Fitting a nanobody to a helical face of an HPt domain

The site posed a problem of mixed chemistry: a helical surface of aromatic and aliphatic side chains, bordered by arginines. A binder had to cover the greasy part closely enough to exclude water while accommodating the charges around it. The target was an HPt domain-containing protein from Flavobacteriales, possibly just one domain of it, and the binder was a 126-residue nanobody.

Target sequence: MDKHYDLTYLHQVFHGQEAKVRRIVALFVARAEVLDRQMMSCIRQSRLFDLHPVATTLSAGVRMLGLTSLESLVQDIERCSKERVDMHRLPALVSQLHGSLNAVCQSMSQDLARS

Starting nanobody: QVQLVESGGGLVQAGGSLRLSCAASGNNFIYLAVGWYRQTPGSQRELVATIFGDNFFDAGNTNYVDSVKGRFTISGDNAKNTVYLQMSSLKPEDTAVYYCNLRAFDETTGDFYEYWGQGTQVTVSS

Co-folded model of the target and the binder:
């Protein structure tokens, strides 16, 4: 069973403050759902250059929450959309990110509910 | 928008000391961590030292790469939004561009942020 995320970093930052870590995770999940919808909309509307700022916004959370399965996807979306190279890959990259991000957010939401 | 301003680099003889400063300015976020990284030409940036916490910058909440343990100390001054890297017993191997890195979280949007400084050159001569 793959671990979809890693809270070790946040626990280092907020040693002993579990409620604060849980709140940060909940806020990220809600935000990630908005960013996912924005990226899907960019693809549907062929606004491929608009993907760069959205992917950049998601990127730091991907690194800090240990979303390692998403790291290269987000980096590829950032690069392709900013540098305007290999742009034909963007619909598939965003589709893959959508699936993986939804799985991670569902896992986080389930874990928040159990605690 | 956070701006990071690094200072304190320069040329120093082996065995000497330097103190790097990283001052953060801009919007108030929850600061998660400040780190110092270094890079030589042709290599990837290497983590040197990290200090964690939004209200807490002391030696108990820090990490160092093994090659600098006992020689470098990271510390903070929350009143000045500034983090320091005190470098002592400098070796030629410590020659690099040193970068400040800030990680933060905005509770109003749910976004994480990572900011990098412009870098400051440290040169240690034999």

Nothing was measured at the bench; all structures and effects on binding were computed. Residues are numbered sequentially along each chain, without an antibody numbering scheme.

In the starting model, the binder's CDR1 and CDR2 lay against target Tyr9, Val13 and Phe14, while CDR3 covered the surface around target Ile24, Leu27 and Met64 and reached the bordering arginines. A script chose the swaps, all in the binder. Each variant was built on and compared with the reference, meaning the best design up to that point.

1. The modeled complex suggested that Phe105Val with Phe112Leu, both in CDR3, greatly loosened binding relative to the reference. Phe105 had covered target Ile24 and Leu27, but valine reached only Ile24. Leucine at 112 kept target Ala60, Gly61, Met64 and Leu65 while losing Ile24 and Phe28. The smaller side chains probably left the hydrophobic surface underfilled, though the cost could not be divided between them.

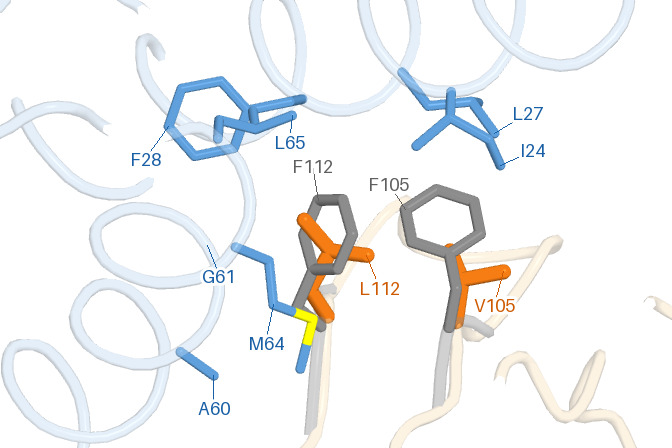
Phe105Val and Phe112Leu, with old side chains in gray, new ones in orange and target residues, including Ile24, Leu27, Phe28 and Met64, in blue. Throughout, dashed lines are the polar contacts of just the one model drawn; the text counts only contacts that most of the models share.

2. Leu32Tyr, in CDR1, made the nanobody a far poorer predicted binder than the reference. Leucine had nestled against target Tyr9, Val13 and Phe14; tyrosine gave up Tyr9 and extended to Met64. A new hydrogen bond from binder Asn61 to the backbone of target Gln12 did not compensate. The long, rigid ring was probably a poor fit where leucine had sat.

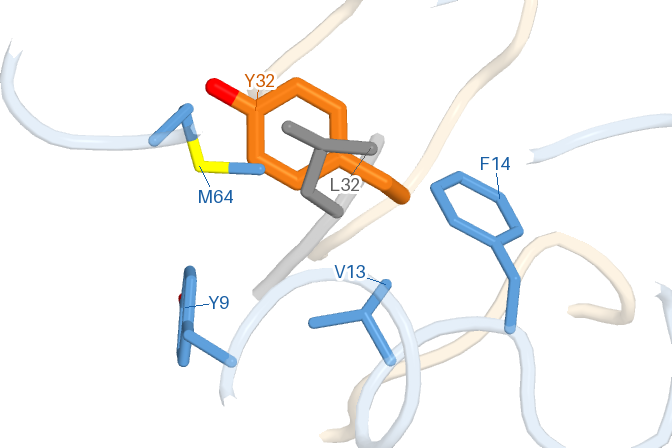
Leu32Tyr with target Tyr9, Val13, Phe14 and Met64.

3. One would expect the Thr109Ser variant to bind about as tightly as the reference, which was retained. Either residue at this CDR3 position only grazed target Arg31, so the lost methyl group apparently contributed little.

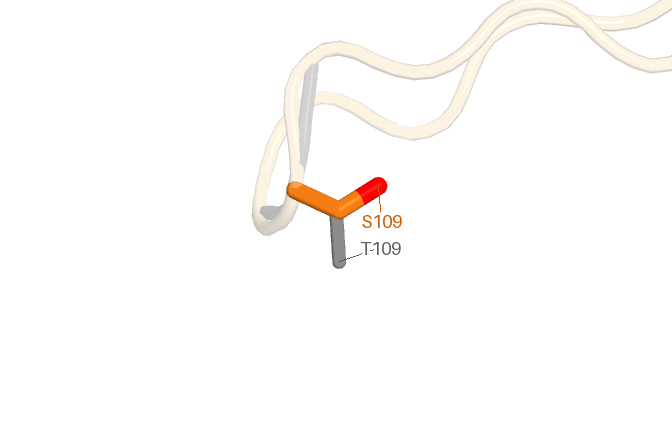
Thr109Ser, with no target residue near enough to draw.

4. Modeling suggested that Phe56Leu, in CDR2, tightened binding, and this variant became the reference. Neither side chain made a lasting contact with the target. Elsewhere, binder Asp54 gained a hydrogen bond to target Gln17, while binder Leu32 and Phe52 came away from target Tyr9. The effect may have been indirect, through the set of the loop, but the contacts did not explain it.

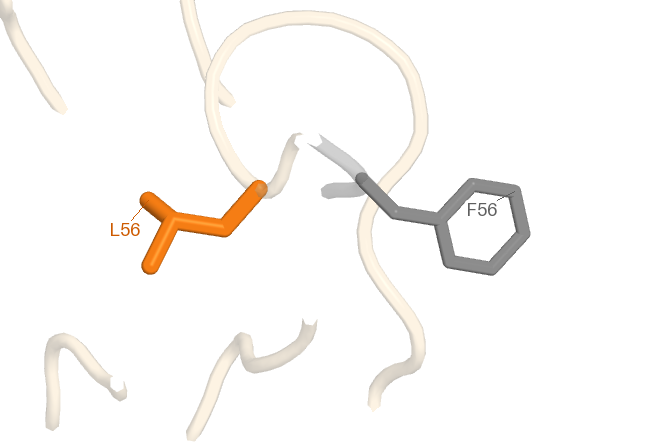
Phe56Leu, with no target residue within drawing range.

5. Leu32Asp with Tyr113Gly made for a much poorer predicted binder, and the complex could no longer be placed with confidence. Leu32 had lain against target Val13 and Phe14, whereas Tyr113, in CDR3, had only brushed target Ala60 and Met64. A carboxylate against nonpolar side chains is costly, and glycine could have slackened CDR3; either might have contributed.

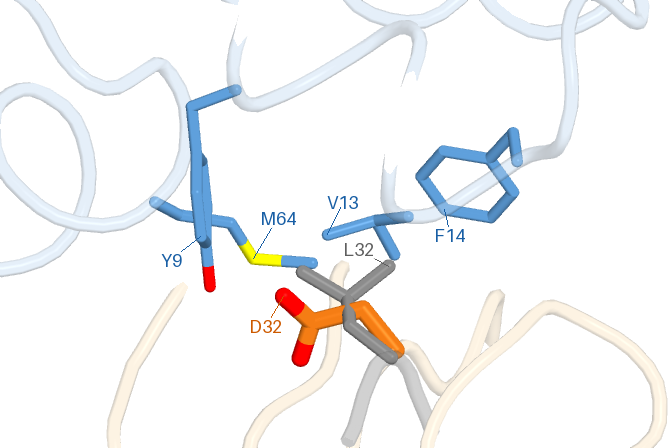
Leu32Asp with target Tyr9, Val13, Phe14 and Met64.

6. The variant carrying Arg103Leu and Glu107Ile in CDR3 was expected to bind far more weakly than the reference. Leucine kept the arginine's contacts with target Tyr9 and Met64. Isoleucine gave up the glutamate's salt bridge to target Arg23 for a glancing touch on Leu27, and binder Phe112 lost contact with target Leu10. With two charges removed together, the loss could not be assigned to either swap.

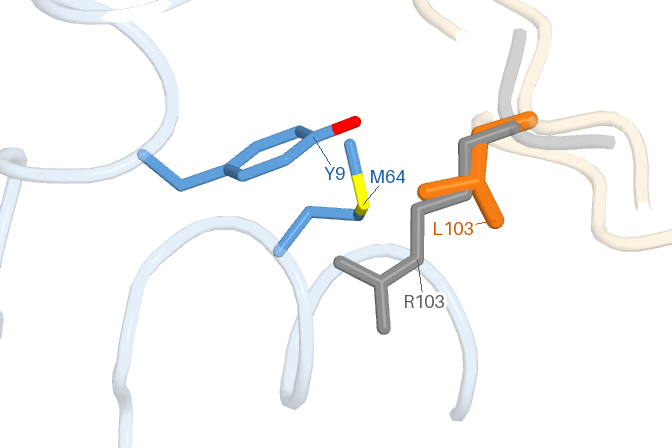
Arg103Leu with target Tyr9 and Met64.

7. In the model, Asp54Tyr with Tyr113Pro loosened binding relative to the reference. Asp54 had rested on target Phe14 and hydrogen-bonded to Gln17, but neither new residue held a contact. The pose shifted: binder residues 30 to 32 moved onto target Tyr9, Leu32 left target Val13 and Phe14, and binder Phe52 left target Gln12. The lost aspartate or proline's backbone constraint could have driven that rearrangement.

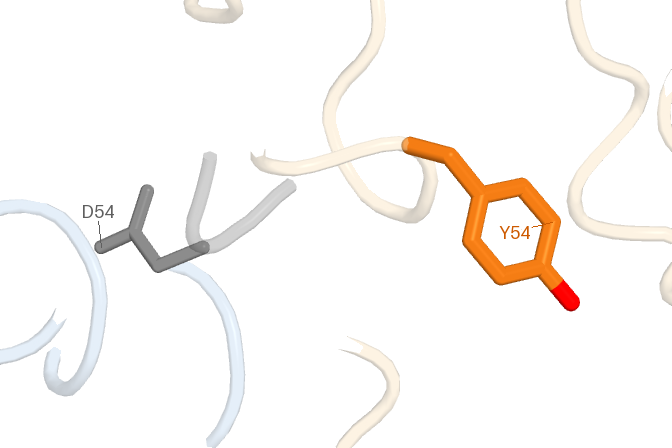
Asp54Tyr, with the old binder laid onto the new pose and no target residue close enough to draw.

8. Gly110Thr, in CDR3, made the nanobody a far poorer predicted binder. Glycine had skimmed target Leu27, Phe28 and Arg31, and threonine now pressed on Leu27. Binder Phe52 regained target Tyr9, but the bond from binder Asp54 to target Gln17 disappeared, as did binder Phe112's contact with target Leu10. The loop probably needed glycine's small size or backbone freedom to lie so close to the helix.

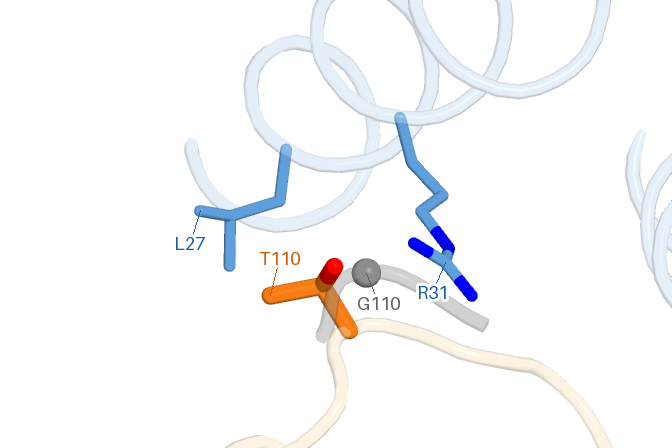
Gly110Thr with target Leu27 and Arg31.

9. Thr109Ser, now on the Leu56 background, was again expected to bind about as tightly as the reference and was not kept. Both small hydroxyl side chains stayed at the fringe of target Arg31.

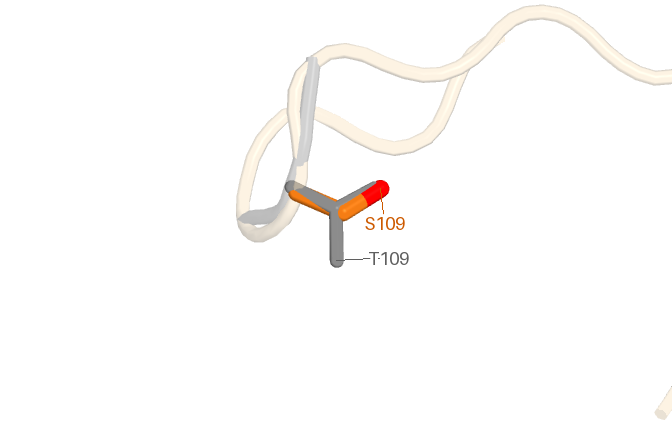
Thr109Ser, with no target residue lying close enough to be shown.

10. The modeled complex suggested that Tyr31Arg with Ala33Ser, both in CDR1, tightened binding, and the pair was carried into a new reference. Binder position 31 made no stable contact before or after. Alanine had scarcely reached target Tyr9, whereas serine packed against it and formed a hydrogen bond. Binder Leu32 and Phe52 also returned to Tyr9, binder Glu107 settled on target Leu27, and binder Asp54 let go of target Phe14 and Gln17. Better engagement of Tyr9 was a plausible cause, although serine was never tested alone.

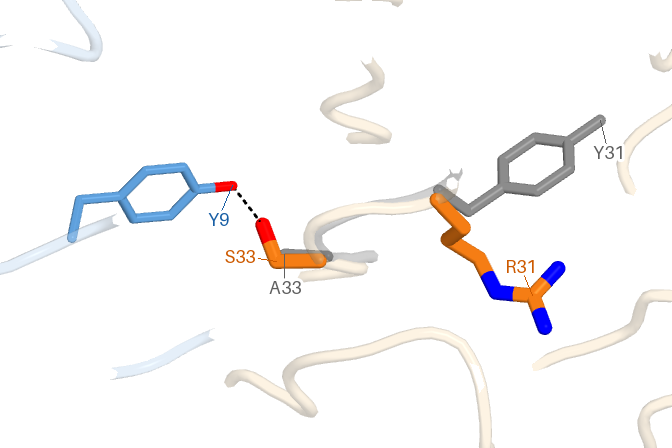
Ala33Ser and Tyr31Arg with target Tyr9.

11. Phe112Asp made the nanobody a much poorer predicted binder than the reference, with no reliable docking arrangement. The phenyl ring had sat among target Ile24, Phe28, Ala60, Gly61, Met64 and Leu65. Aspartate probably failed both to fill that hollow and to find a partner for its charge there.

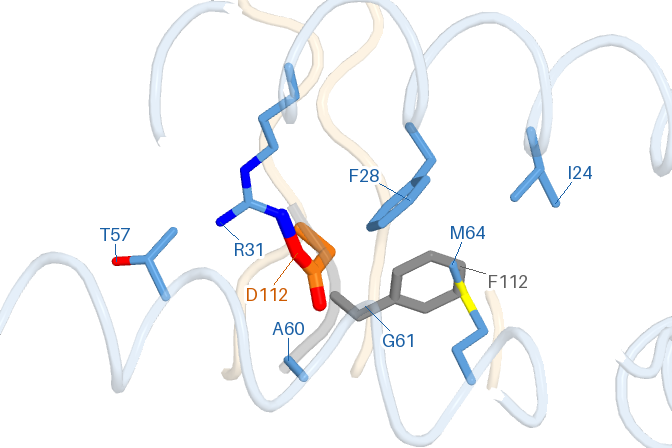
Phe112Asp with target residues including Ile24, Phe28, Ala60, Gly61 and Met64.

12. One would expect Leu32Tyr, on this reference too, to bind far more weakly. Tyrosine again traded target Tyr9 for Met64, and binder Ser33 and Phe52 lost Tyr9 as well, hydrogen bond included. Binder Ile30 picked up target Lys20 and Ile24, and binder Asp54 also reached Lys20. The larger ring appeared to displace its neighbors.

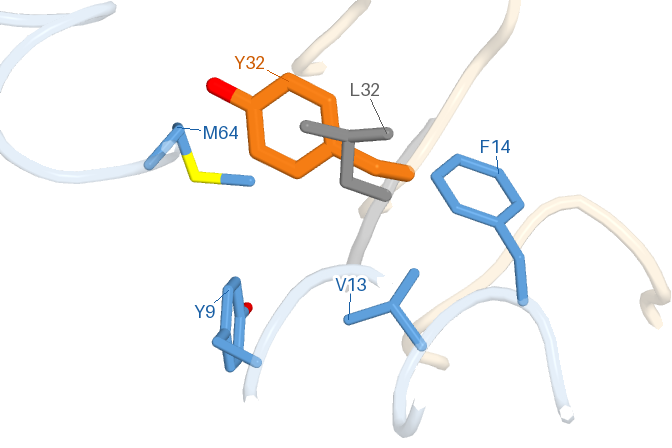
Leu32Tyr beside target Tyr9, Val13, Phe14 and Met64.

13. Modeling suggested that Glu107Tyr left binding essentially unchanged, so the reference stood. Glutamate had rested on target Leu27, and tyrosine spread over Arg23 and Ile24 as well. Binder Asp54 also regained target Phe14 and a salt bridge to Lys20. The extra contacts brought no evident benefit, suggesting a permissive edge of the interface.

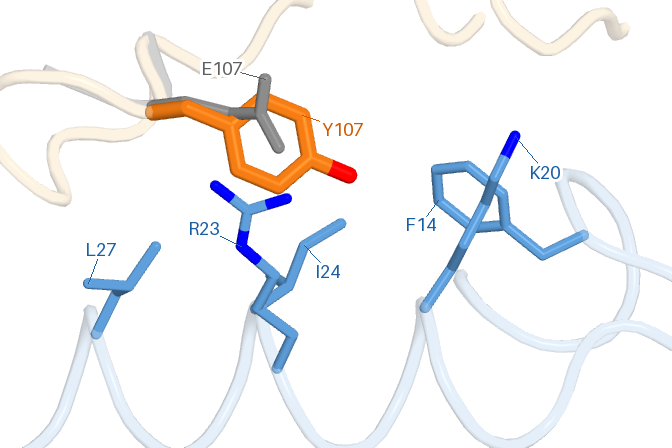
Glu107Tyr with target Phe14, Lys20, Arg23, Ile24 and Leu27.

14. Gly110Asp with Glu114Val, both in CDR3, produced a far poorer predicted binder whose position on the target was uncertain. The first swap put a side chain where threonine had already fared badly, and the second removed the carboxylate paired with target Arg63. Crowding at 110 might have been enough, so the worth of that salt bridge remained unknown.

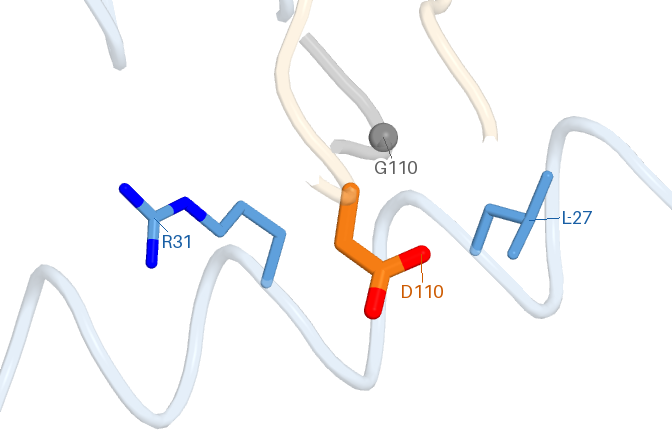
Gly110Asp with target Leu27 and Arg31.

15. The Tyr113Phe variant was expected to bind about as well as the reference and was not adopted. Both rings made only marginal contact with target Ala60 and Met64, so the hydroxyl seemed dispensable. Whether the ring mattered stayed open, since glycine and proline had each come with another swap.

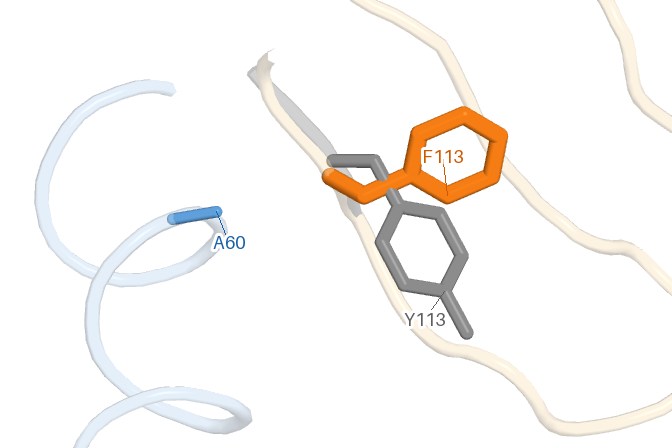
Tyr113Phe with target Ala60.

16. In the model, Glu107Asp with Thr108Ser made no real difference to binding, and the reference was kept. The shorter acid drew back from target Leu27, only brushing it and Arg23, while neighboring position 108 stayed clear of the target. This stretch of CDR3 seemed to carry little of the load.

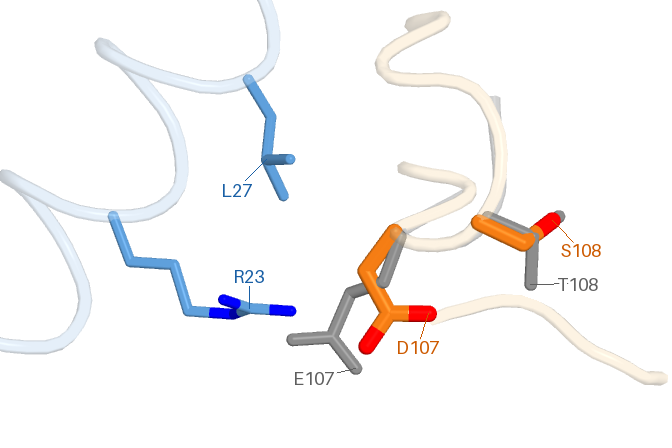
Glu107Asp and Thr108Ser with target Arg23 and Leu27.

17. Leu32Tyr with Asp111Gly made the nanobody a far poorer predicted binder than the reference. Glycine lost the aspartate's packing on target Arg31 and Thr57 and its salt bridge to that arginine. The pose shifted, and Tyr32 hydrogen-bonded to target Tyr9 while touching Val13, Phe14 and Met64, but binder Ser33 and Phe52 lost Tyr9. Binder Ile30 and Asp54 moved onto target Ile24 and Lys20, respectively. Tyrosine alone had been very costly, so glycine's share could not be judged.

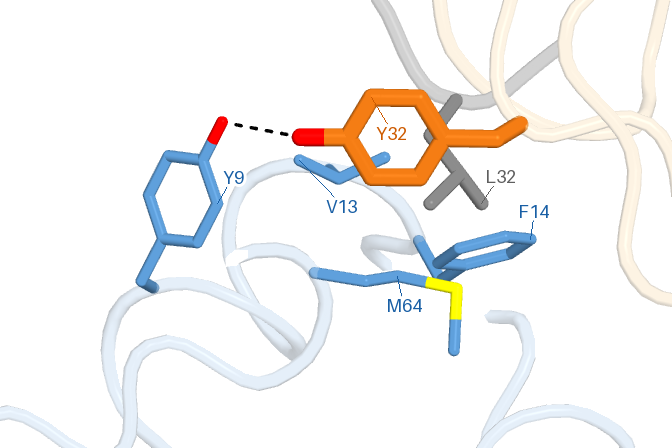
Leu32Tyr shown against target Tyr9, Val13, Phe14 and Met64.

18. One would expect Asp111Leu to bind about as tightly as the reference, which stayed in place. Leucine kept the packing on target Arg31 and Thr57 without the salt bridge, and the backbone of binder Thr109 gained a hydrogen bond to that arginine. The charge seemed replaceable, perhaps because the packing survived and the arginine found another partner.

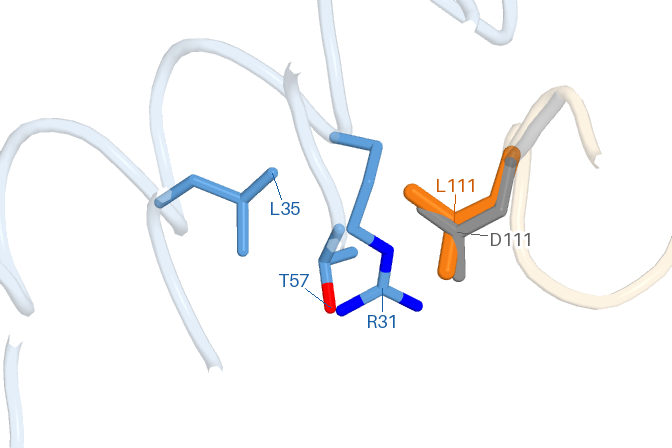
Asp111Leu with target Arg31, Leu35 and Thr57.

The best design was variant 10, carrying Tyr31Arg, Ala33Ser and Phe56Leu. It was predicted to bind far better than the starting nanobody, with a confidently modeled interface.

Final nanobody: QVQLVESGGGLVQAGGSLRLSCAASGNNFIRLSVGWYRQTPGSQRELVATIFGDNLFDAGNTNYVDSVKGRFTISGDNAKNTVYLQMSSLKPEDTAVYYCNLRAFDETTGDFYEYWGQGTQVTVSS

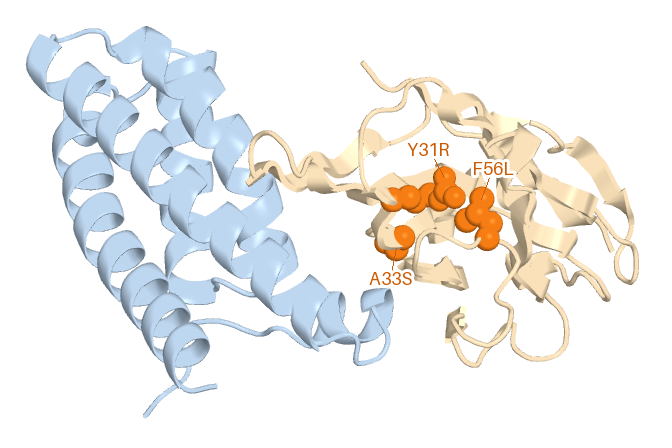
The whole final complex, with the target in pale blue, the binder in pale orange and side chains that differ from the start as orange spheres.

The predictions favored a binder that fitted two neighboring hydrophobic patches closely. Against target Tyr9, Val13 and Phe14, they favored a compact leucine at binder position 32, flanked by Phe52 and a small hydrogen-bonding Ser33, which arrived together with the binder's Arg31. On the other patch, they favored aromatic bulk: binder Phe112 in the hollow around target Phe28 and Met64, and binder Phe105 over target Ile24 and Leu27. Glycine was preferred at binder position 110, and leucine over phenylalanine at 56, away from the contact surface.

Binder Arg103, on target Tyr9 and Met64, and binder Glu114, paired with target Arg63, were prudent to keep, though neither was tested alone. Binder positions 107 to 109, 111 and 113 tolerated some swaps without predicted gain. The changes to avoid were tyrosine at 32, a side chain at 110, shrinking both CDR3 phenylalanines at 105 and 112, and putting a carboxylate into either hydrophobic patch.